Engineer: The target is a DUF3846 domain-containing protein from Burkholderiaceae.

Target sequence: MINAYLIDPFTKTVSKVTRSSDGVGLQALREVYAFVGVDCIDAAHLPNGDAIYVDDIGLDRKQQAYFFVDGYPQILAGRALWVGATREGDDTTPKTPFHIAMQSIGWASCD

Starting nanobody, numbered sequentially: EVQLVESGGGVVQPGGSLRLSCVASRILSRSSSVAWYRQTPGNQRDWLATITYRGKRFYADSVKGRFTVSRDNAKNTVYLQMNSLRPEDTALYYCRDSSSTYWGQGTLVTVSS

The two are predicted to dock like this:
Amino acid sequence: MINAYLIDPFTKTVSKVTRSSDGVGLQALREVYAFVGVDCIDAAHLPNGDAIYVDDIGLDRKQQAYFFVDGYPQILAGRALWVGATREGDDTTPKTPFHIAMQSIGWASCD
Amino acid sequence: EVQLVESGGGVVQPGGSLRLSCVASRILSRSSSVAWYRQTPGNQRDWLATITYRGKRFYADSVKGRFTVSRDNAKNTVYLQMNSLRPEDTALYYCRDSSSTYWGQGTLVTVSS
Repeated sequence: MINAYLIDPFTKTVSKVTRSSDGVGLQALREVYAFVGVDCIDAAHLPNGDAIYVDDIGLDRKQQAYFFVDGYPQILAGRALWVGATREGDDTTPKTPFHIAMQSIGWASCD
Repeated sequence: EVQLVESGGGVVQPGGSLRLSCVASRILSRSSSVAWYRQTPGNQRDWLATITYRGKRFYADSVKGRFTVSRDNAKNTVYLQMNSLRPEDTALYYCRDSSSTYWGQGTLVTVSS
């Protein structure tokens, strides 16, 4: 069973979700699209190998919400999915424990 | 790897203002951003504000309306203007370029009556 963390800067919440996919292939990608709410994503890679999937053009959208995460030097935008990654690039449960992930996220706004 | 050096810290009374400076060792990349952080003893560094090369500005909710980030690309310098300072703002302040892993020594801000 694979877990992930759903980051919602609009409601300022982080929640643990269970993935129905095994983190591999097209089914896993479709699952990410459903959680993030878009069909074009980018990945923010964290130093420990975890990744955060975000809207590829999220920084350019109007009426947008933002957040930052410890270990990633740029601002992120919109709903996001925090995942772990294998060496082969498949999704797995995050290496970061949920409580630490919650503490590492800060909510932000743009001028 | 670019290195940023912080300055401008000091002791101020509550309600006071300070402007911190962050001077780059070389011309900053057009694709990078500069962020300000602060740290109190025993705690992780807290992100405060980010400015992109083109001047787009982002703020943590805790400082929005009191802190303003700005940059002067001709001087390779980023500024943090801190207004309405509170004792809780007492910390060591750092800046960091998004393309670098470098952390400077920081500049100390003390807000006390």

All structures and binding changes here are computed, not measured.

True or false: Y59->D, in the binder's CDR2, would cost it some predicted binding.

Analyst: True, predicted binding is lost. Y59 makes a backbone-to-backbone hydrogen bond with target S109 and rests against target D111, whereas the variant has no reliable pose. Aspartate removes the ring and probably brings a negative charge near another.

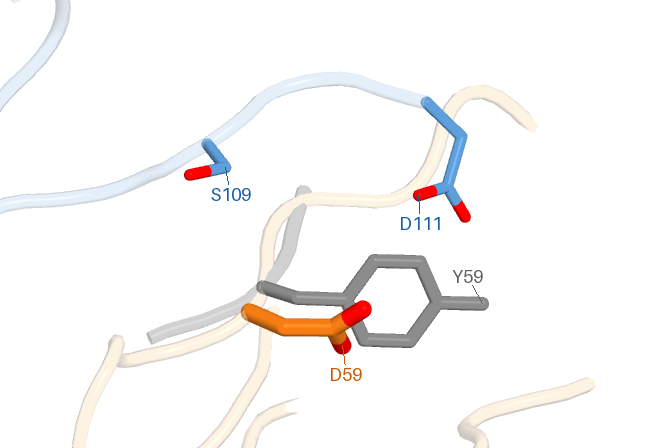
Y59->D beside target S109 and D111, with the old side chain gray, the new one orange and target residues blue. These views use one predicted model apiece and draw its polar contacts as dashes; the text goes by what most predictions agree on, which may be fewer bonds.

Engineer: Does the S31->D variant, in CDR1, enhance binding?

Analyst: Yes, it enhances predicted binding. Serine and aspartate both only graze target Q74, so the contacts don't explain the gain. This becomes the template, the design that further mutations build on.

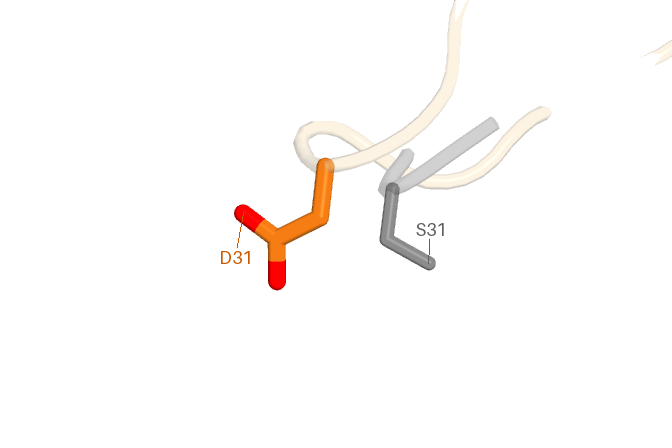
S31->D, with no target residue close enough to draw.

Engineer: Describe the change in predicted affinity from R57->K in CDR2.

Analyst: Predicted affinity falls. In the template, R57 holds target D111 through both a backbone hydrogen bond and a salt bridge. Lysine yields no dependable pose, so keeping the positive charge is evidently not enough.

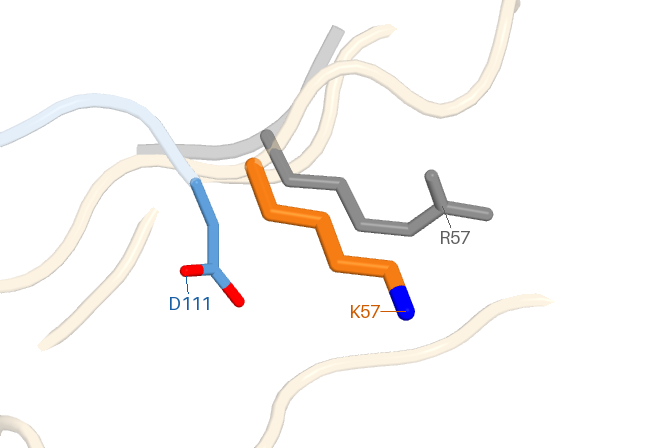
R57->K beside target D111.

Engineer: And R57->Y: good idea or bad idea for binding?

Analyst: Bad idea; predicted binding drops sharply, and the binder cannot be placed with confidence. Tyrosine cannot form the salt bridge to target D111, and its rigid ring may fit poorly where the two backbones meet.

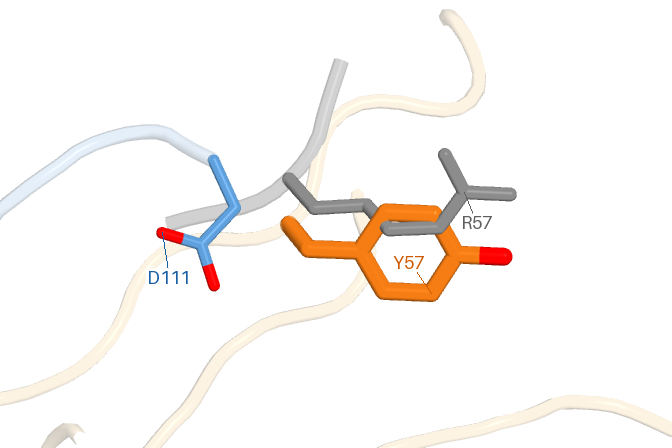
R57->Y beside target D111.

Engineer: Does R57->S + F58->I + R96->S + S98->Q, across CDR2 and CDR3, improve recognition of the target?

Analyst: No, predicted recognition is far worse, with no trustworthy pose. Besides R57, this replaces F58, whose ring nestles against target Y66, I75 and C110. It also changes R96, which brushes target P73, and S98, which touches target Q74. With four mutations together, none can be singled out.

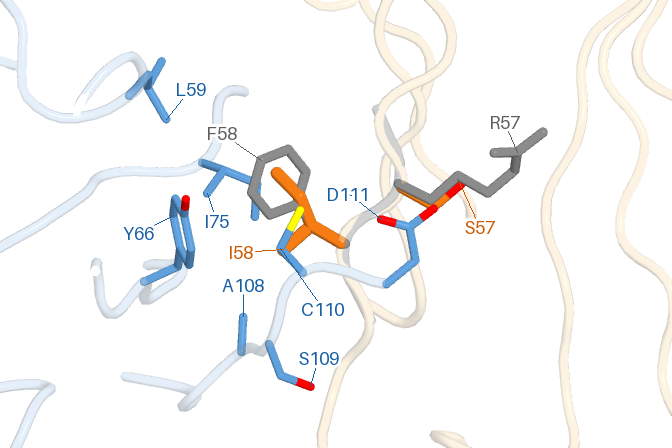
F58->I and R57->S near target Y66, I75, C110 and D111, with the variant laid onto the earlier design's pose.

Engineer: Would K56->R, in CDR2, help or hurt the interaction?

Analyst: It is predicted to help. K56 hydrogen-bonds to the backbone of target L59 and lies against target C110. Arginine keeps the L59 bond and trades the C110 contact for a hydrogen bond to target Y66. Its guanidinium group offers several donors, which probably lets it bridge both partners. R56 joins the template.

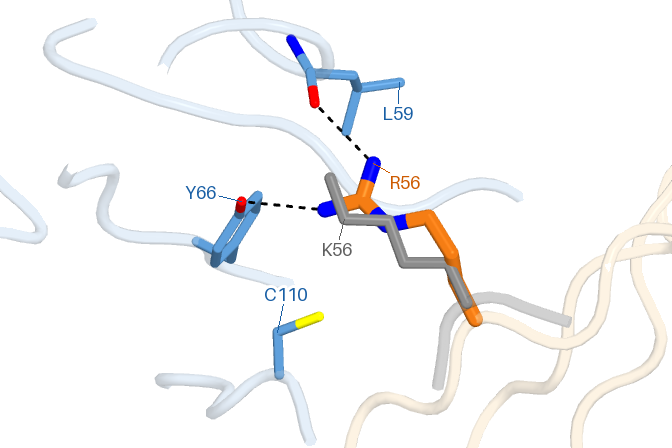
K56->R among target L59, Y66 and C110.

Engineer: True or false: D31->P would cost the binder some predicted binding.

Analyst: True, predicted binding falls. Aspartate's faint touch on target Q74 disappears, and proline makes no lasting contact. That seems too little to explain the loss, though proline might also restrict the shape of CDR1. D31 stays.

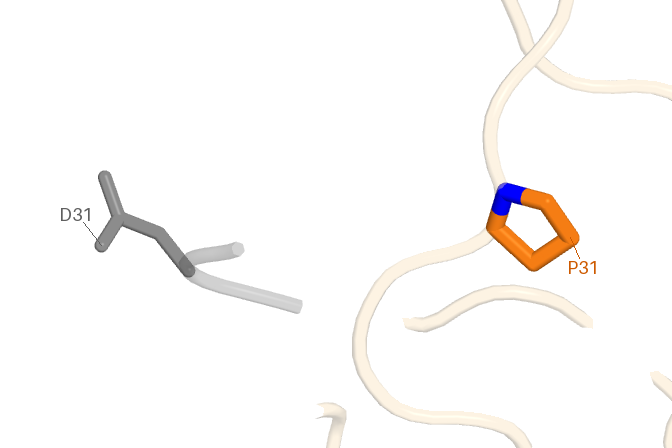
D31->P, with the old binder laid onto the new pose and no target residue close enough to draw.

Engineer: Does the S33->Q variant, also in CDR1, enhance binding?

Analyst: Yes, modelled binding improves. Serine only skims target P73 and Q74, while glutamine lies against Q74 and hydrogen-bonds to the backbone of target I75. The longer side chain appears to carry its amide across a gap that serine cannot span. Q33 is carried forward.

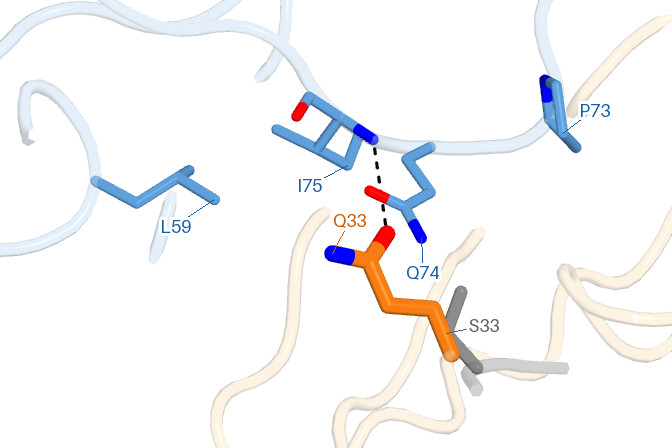
S33->Q near target L59, P73, Q74 and I75.

Engineer: Describe the change in predicted affinity from T50->S + R56->N + R57->E + F58->I, all in CDR2.

Analyst: Predicted affinity falls steeply, and no credible pose emerges. Serine trims the side chain touching target I75, asparagine shortens the reach toward target L59 and Y66, and glutamate puts a like charge near target D111. The F58 ring goes too. Any of these could contribute.

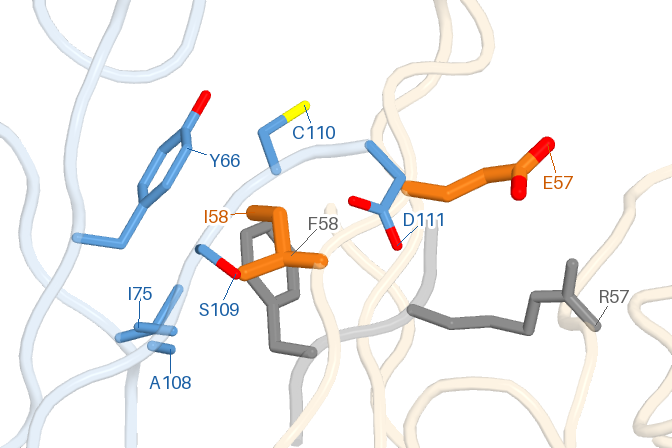
F58->I and R57->E near target Y66, I75, C110 and D111.

Engineer: F58->Q on its own: good idea or bad idea?

Analyst: Bad idea; predicted binding drops heavily, leaving the pose uncertain. Target Y66, I75 and C110 offer a largely hydrophobic patch, and a flexible polar amide is probably a poor substitute for the flat ring that covers it.

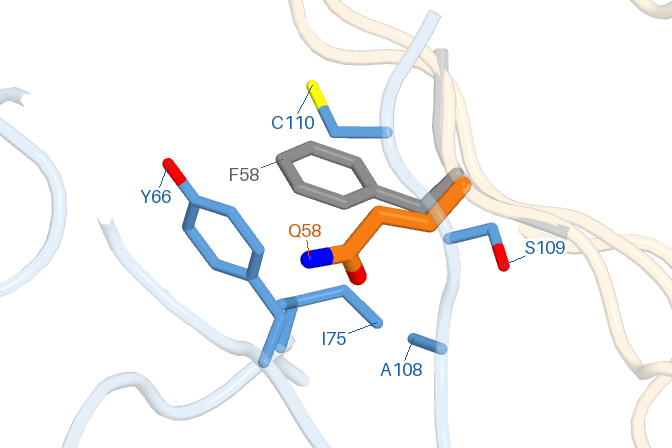
F58->Q near target Y66, I75 and C110, with the variant laid onto the earlier design's pose.

Engineer: Does S98->V, in CDR3, confer improved recognition?

Analyst: No, predicted recognition worsens. Valine touches target P73 and Q74 just as serine does, and binder D61 gains a contact with target W107. But binder Q33 loses its hold on target Q74 and the I75 backbone, and binder T50 loses I75. The branched side chain may shift the binder enough to spoil contacts elsewhere.

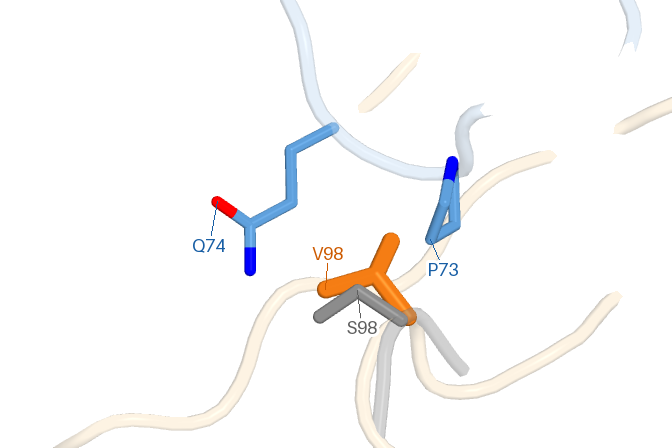
S98->V beside target P73 and Q74.

Engineer: Would D31->Y + Q33->L + T50->F + Y59->F help or hurt?

Analyst: Hurt, and badly, in the prediction; no convincing pose remains. Leucine cannot make Q33's side-chain hydrogen bond to target I75, and F50 may crowd that same target residue. Position 31 gains bulk near target Q74, while 59 loses its hydroxyl near target D111. Their separate effects are unknown.

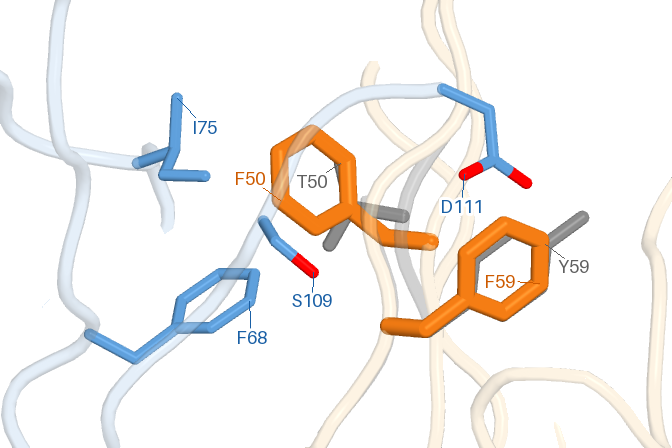
Y59->F and T50->F near target F68, I75, S109 and D111.

Engineer: True or false: T50->L + R57->T + F58->I + S98->W would cost the binder some predicted binding.

Analyst: True, much of the predicted binding is lost. L50 scarcely reaches target I75, and T57 keeps only the backbone bond to target D111. I58 touches target Y66 and S109 but lets go of I75 and C110. W98 exchanges serine's packing for a backbone hydrogen bond to target Q74.

Elsewhere, binder Y37 moves from target F68 to P73, binder Q44 meets target D70, and binder Q33 loses both its contacts. The new contacts apparently cannot make up for the looser grip around target I75.

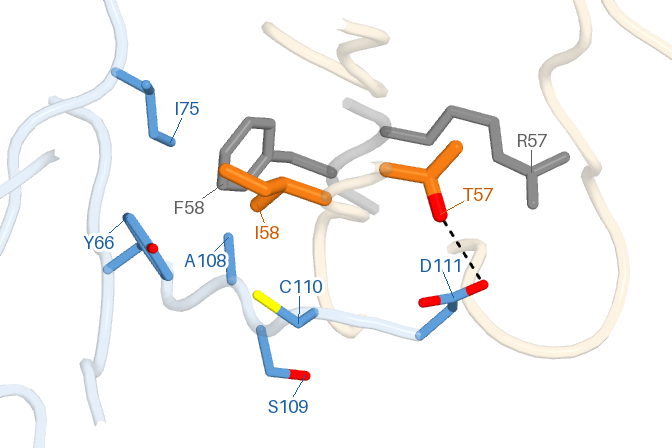
F58->I and R57->T near target Y66, I75, S109, C110 and D111.

Engineer: Does the F58->L variant enhance binding?

Analyst: No, it greatly reduces predicted binding and gives no reliable pose. Leucine is hydrophobic, yet fares poorly like glutamine. That suggests the patch of target Y66, I75 and C110 needs the breadth and flatness of an aromatic ring.

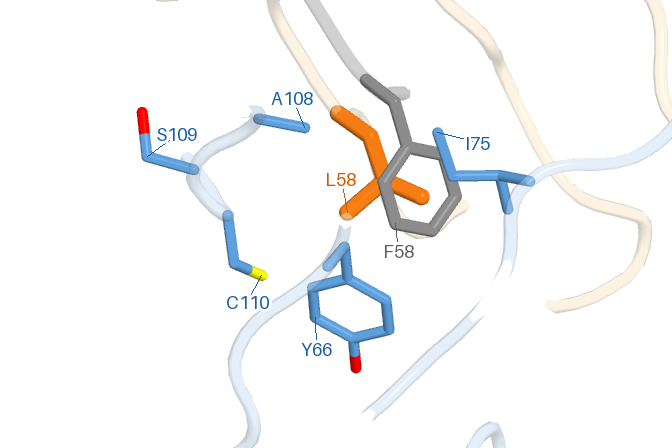
F58->L near target Y66, I75 and C110.

Engineer: Describe the change in predicted affinity from S29->A in CDR1.

Analyst: Predicted affinity holds about steady. Neither residue makes a persistent contact with the target, so the hydroxyl seems to matter little. The template keeps S29.

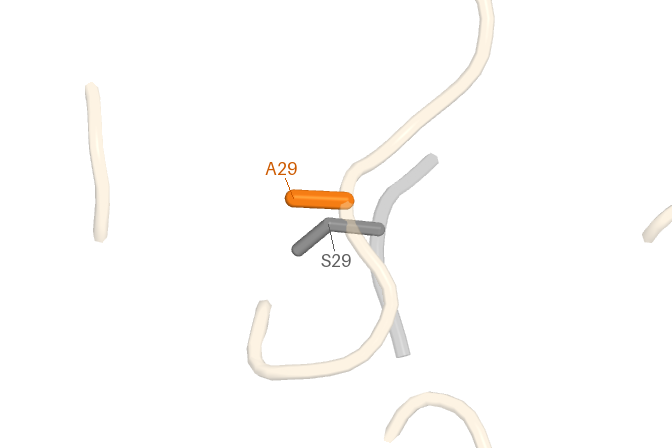
S29->A, with no target residue close enough to draw.

Engineer: T50->I + R54->K + R57->G + S99->H: good idea or bad idea?

Analyst: Good idea; predicted affinity rises, and all four are carried forward. Isoleucine keeps threonine's branched shape but is larger and nonpolar, and touches target Q74 as well as I75. G57 gives up arginine's packing and salt bridge with target D111 but retains the backbone bond, while binder K64 gains a hydrogen bond to the backbone of target C110. Positions 54 in CDR2 and 99 in CDR3 make no regular target contact before or after.

No single mutation can take the credit, but the salt bridge is evidently dispensable in this combination.

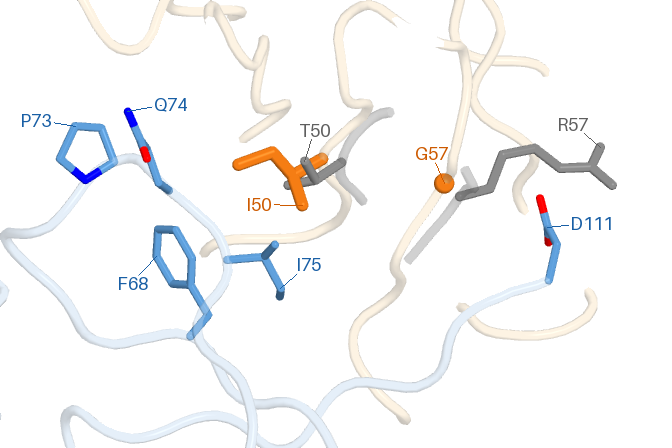
R57->G and T50->I near target F68, P73, Q74, I75 and D111.

Engineer: Which design comes out best overall?

Analyst: That last variant, with a confidently modelled interface and far better predicted binding than the start. It carries S31->D + S33->Q + T50->I + R54->K + K56->R + R57->G + S99->H.

Final sequence: EVQLVESGGGVVQPGGSLRLSCVASRILSRDSQVAWYRQTPGNQRDWLAIITYKGRGFYADSVKGRFTVSRDNAKNTVYLQMNSLRPEDTALYYCRDSHSTYWGQGTLVTVSS

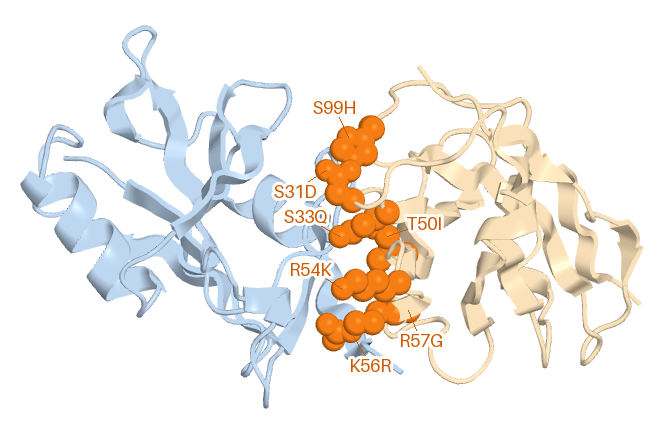
The whole final complex, with the target pale blue, the binder pale orange and side chains that differ from the start as orange spheres.

Engineer: What does this target want from a binder?

Analyst: The predictions favor hydrophobic cover over target Y66, F68 and I75. Binder F58 supplies an aromatic ring, supported by I50 and by framework residues Y37 and W47, though those two are never varied.

They also favor backbone pairing with the target's end: binder positions 57 and 59 bond to target D111 and S109. Tyrosine suits 59. At 57, arginine beats lysine and tyrosine, while glycine works in the final combination.

Around that core, long polar side chains are preferred, with binder Q33 reaching the target I75 backbone and R56 bridging target L59 and Y66. In the framework, D61 forms a salt bridge with target K12, and K64 bonds to target C110. Binder R96 and a small S98 sit against the target loop at P73, and aspartate is favored at 31 for unclear reasons.

The predictions argue against losing the ring at binder position 58, and against aspartate at 59, proline at 31 and valine at 98. Mutations that loosen Q33's hold are also best avoided, even when they add contacts elsewhere.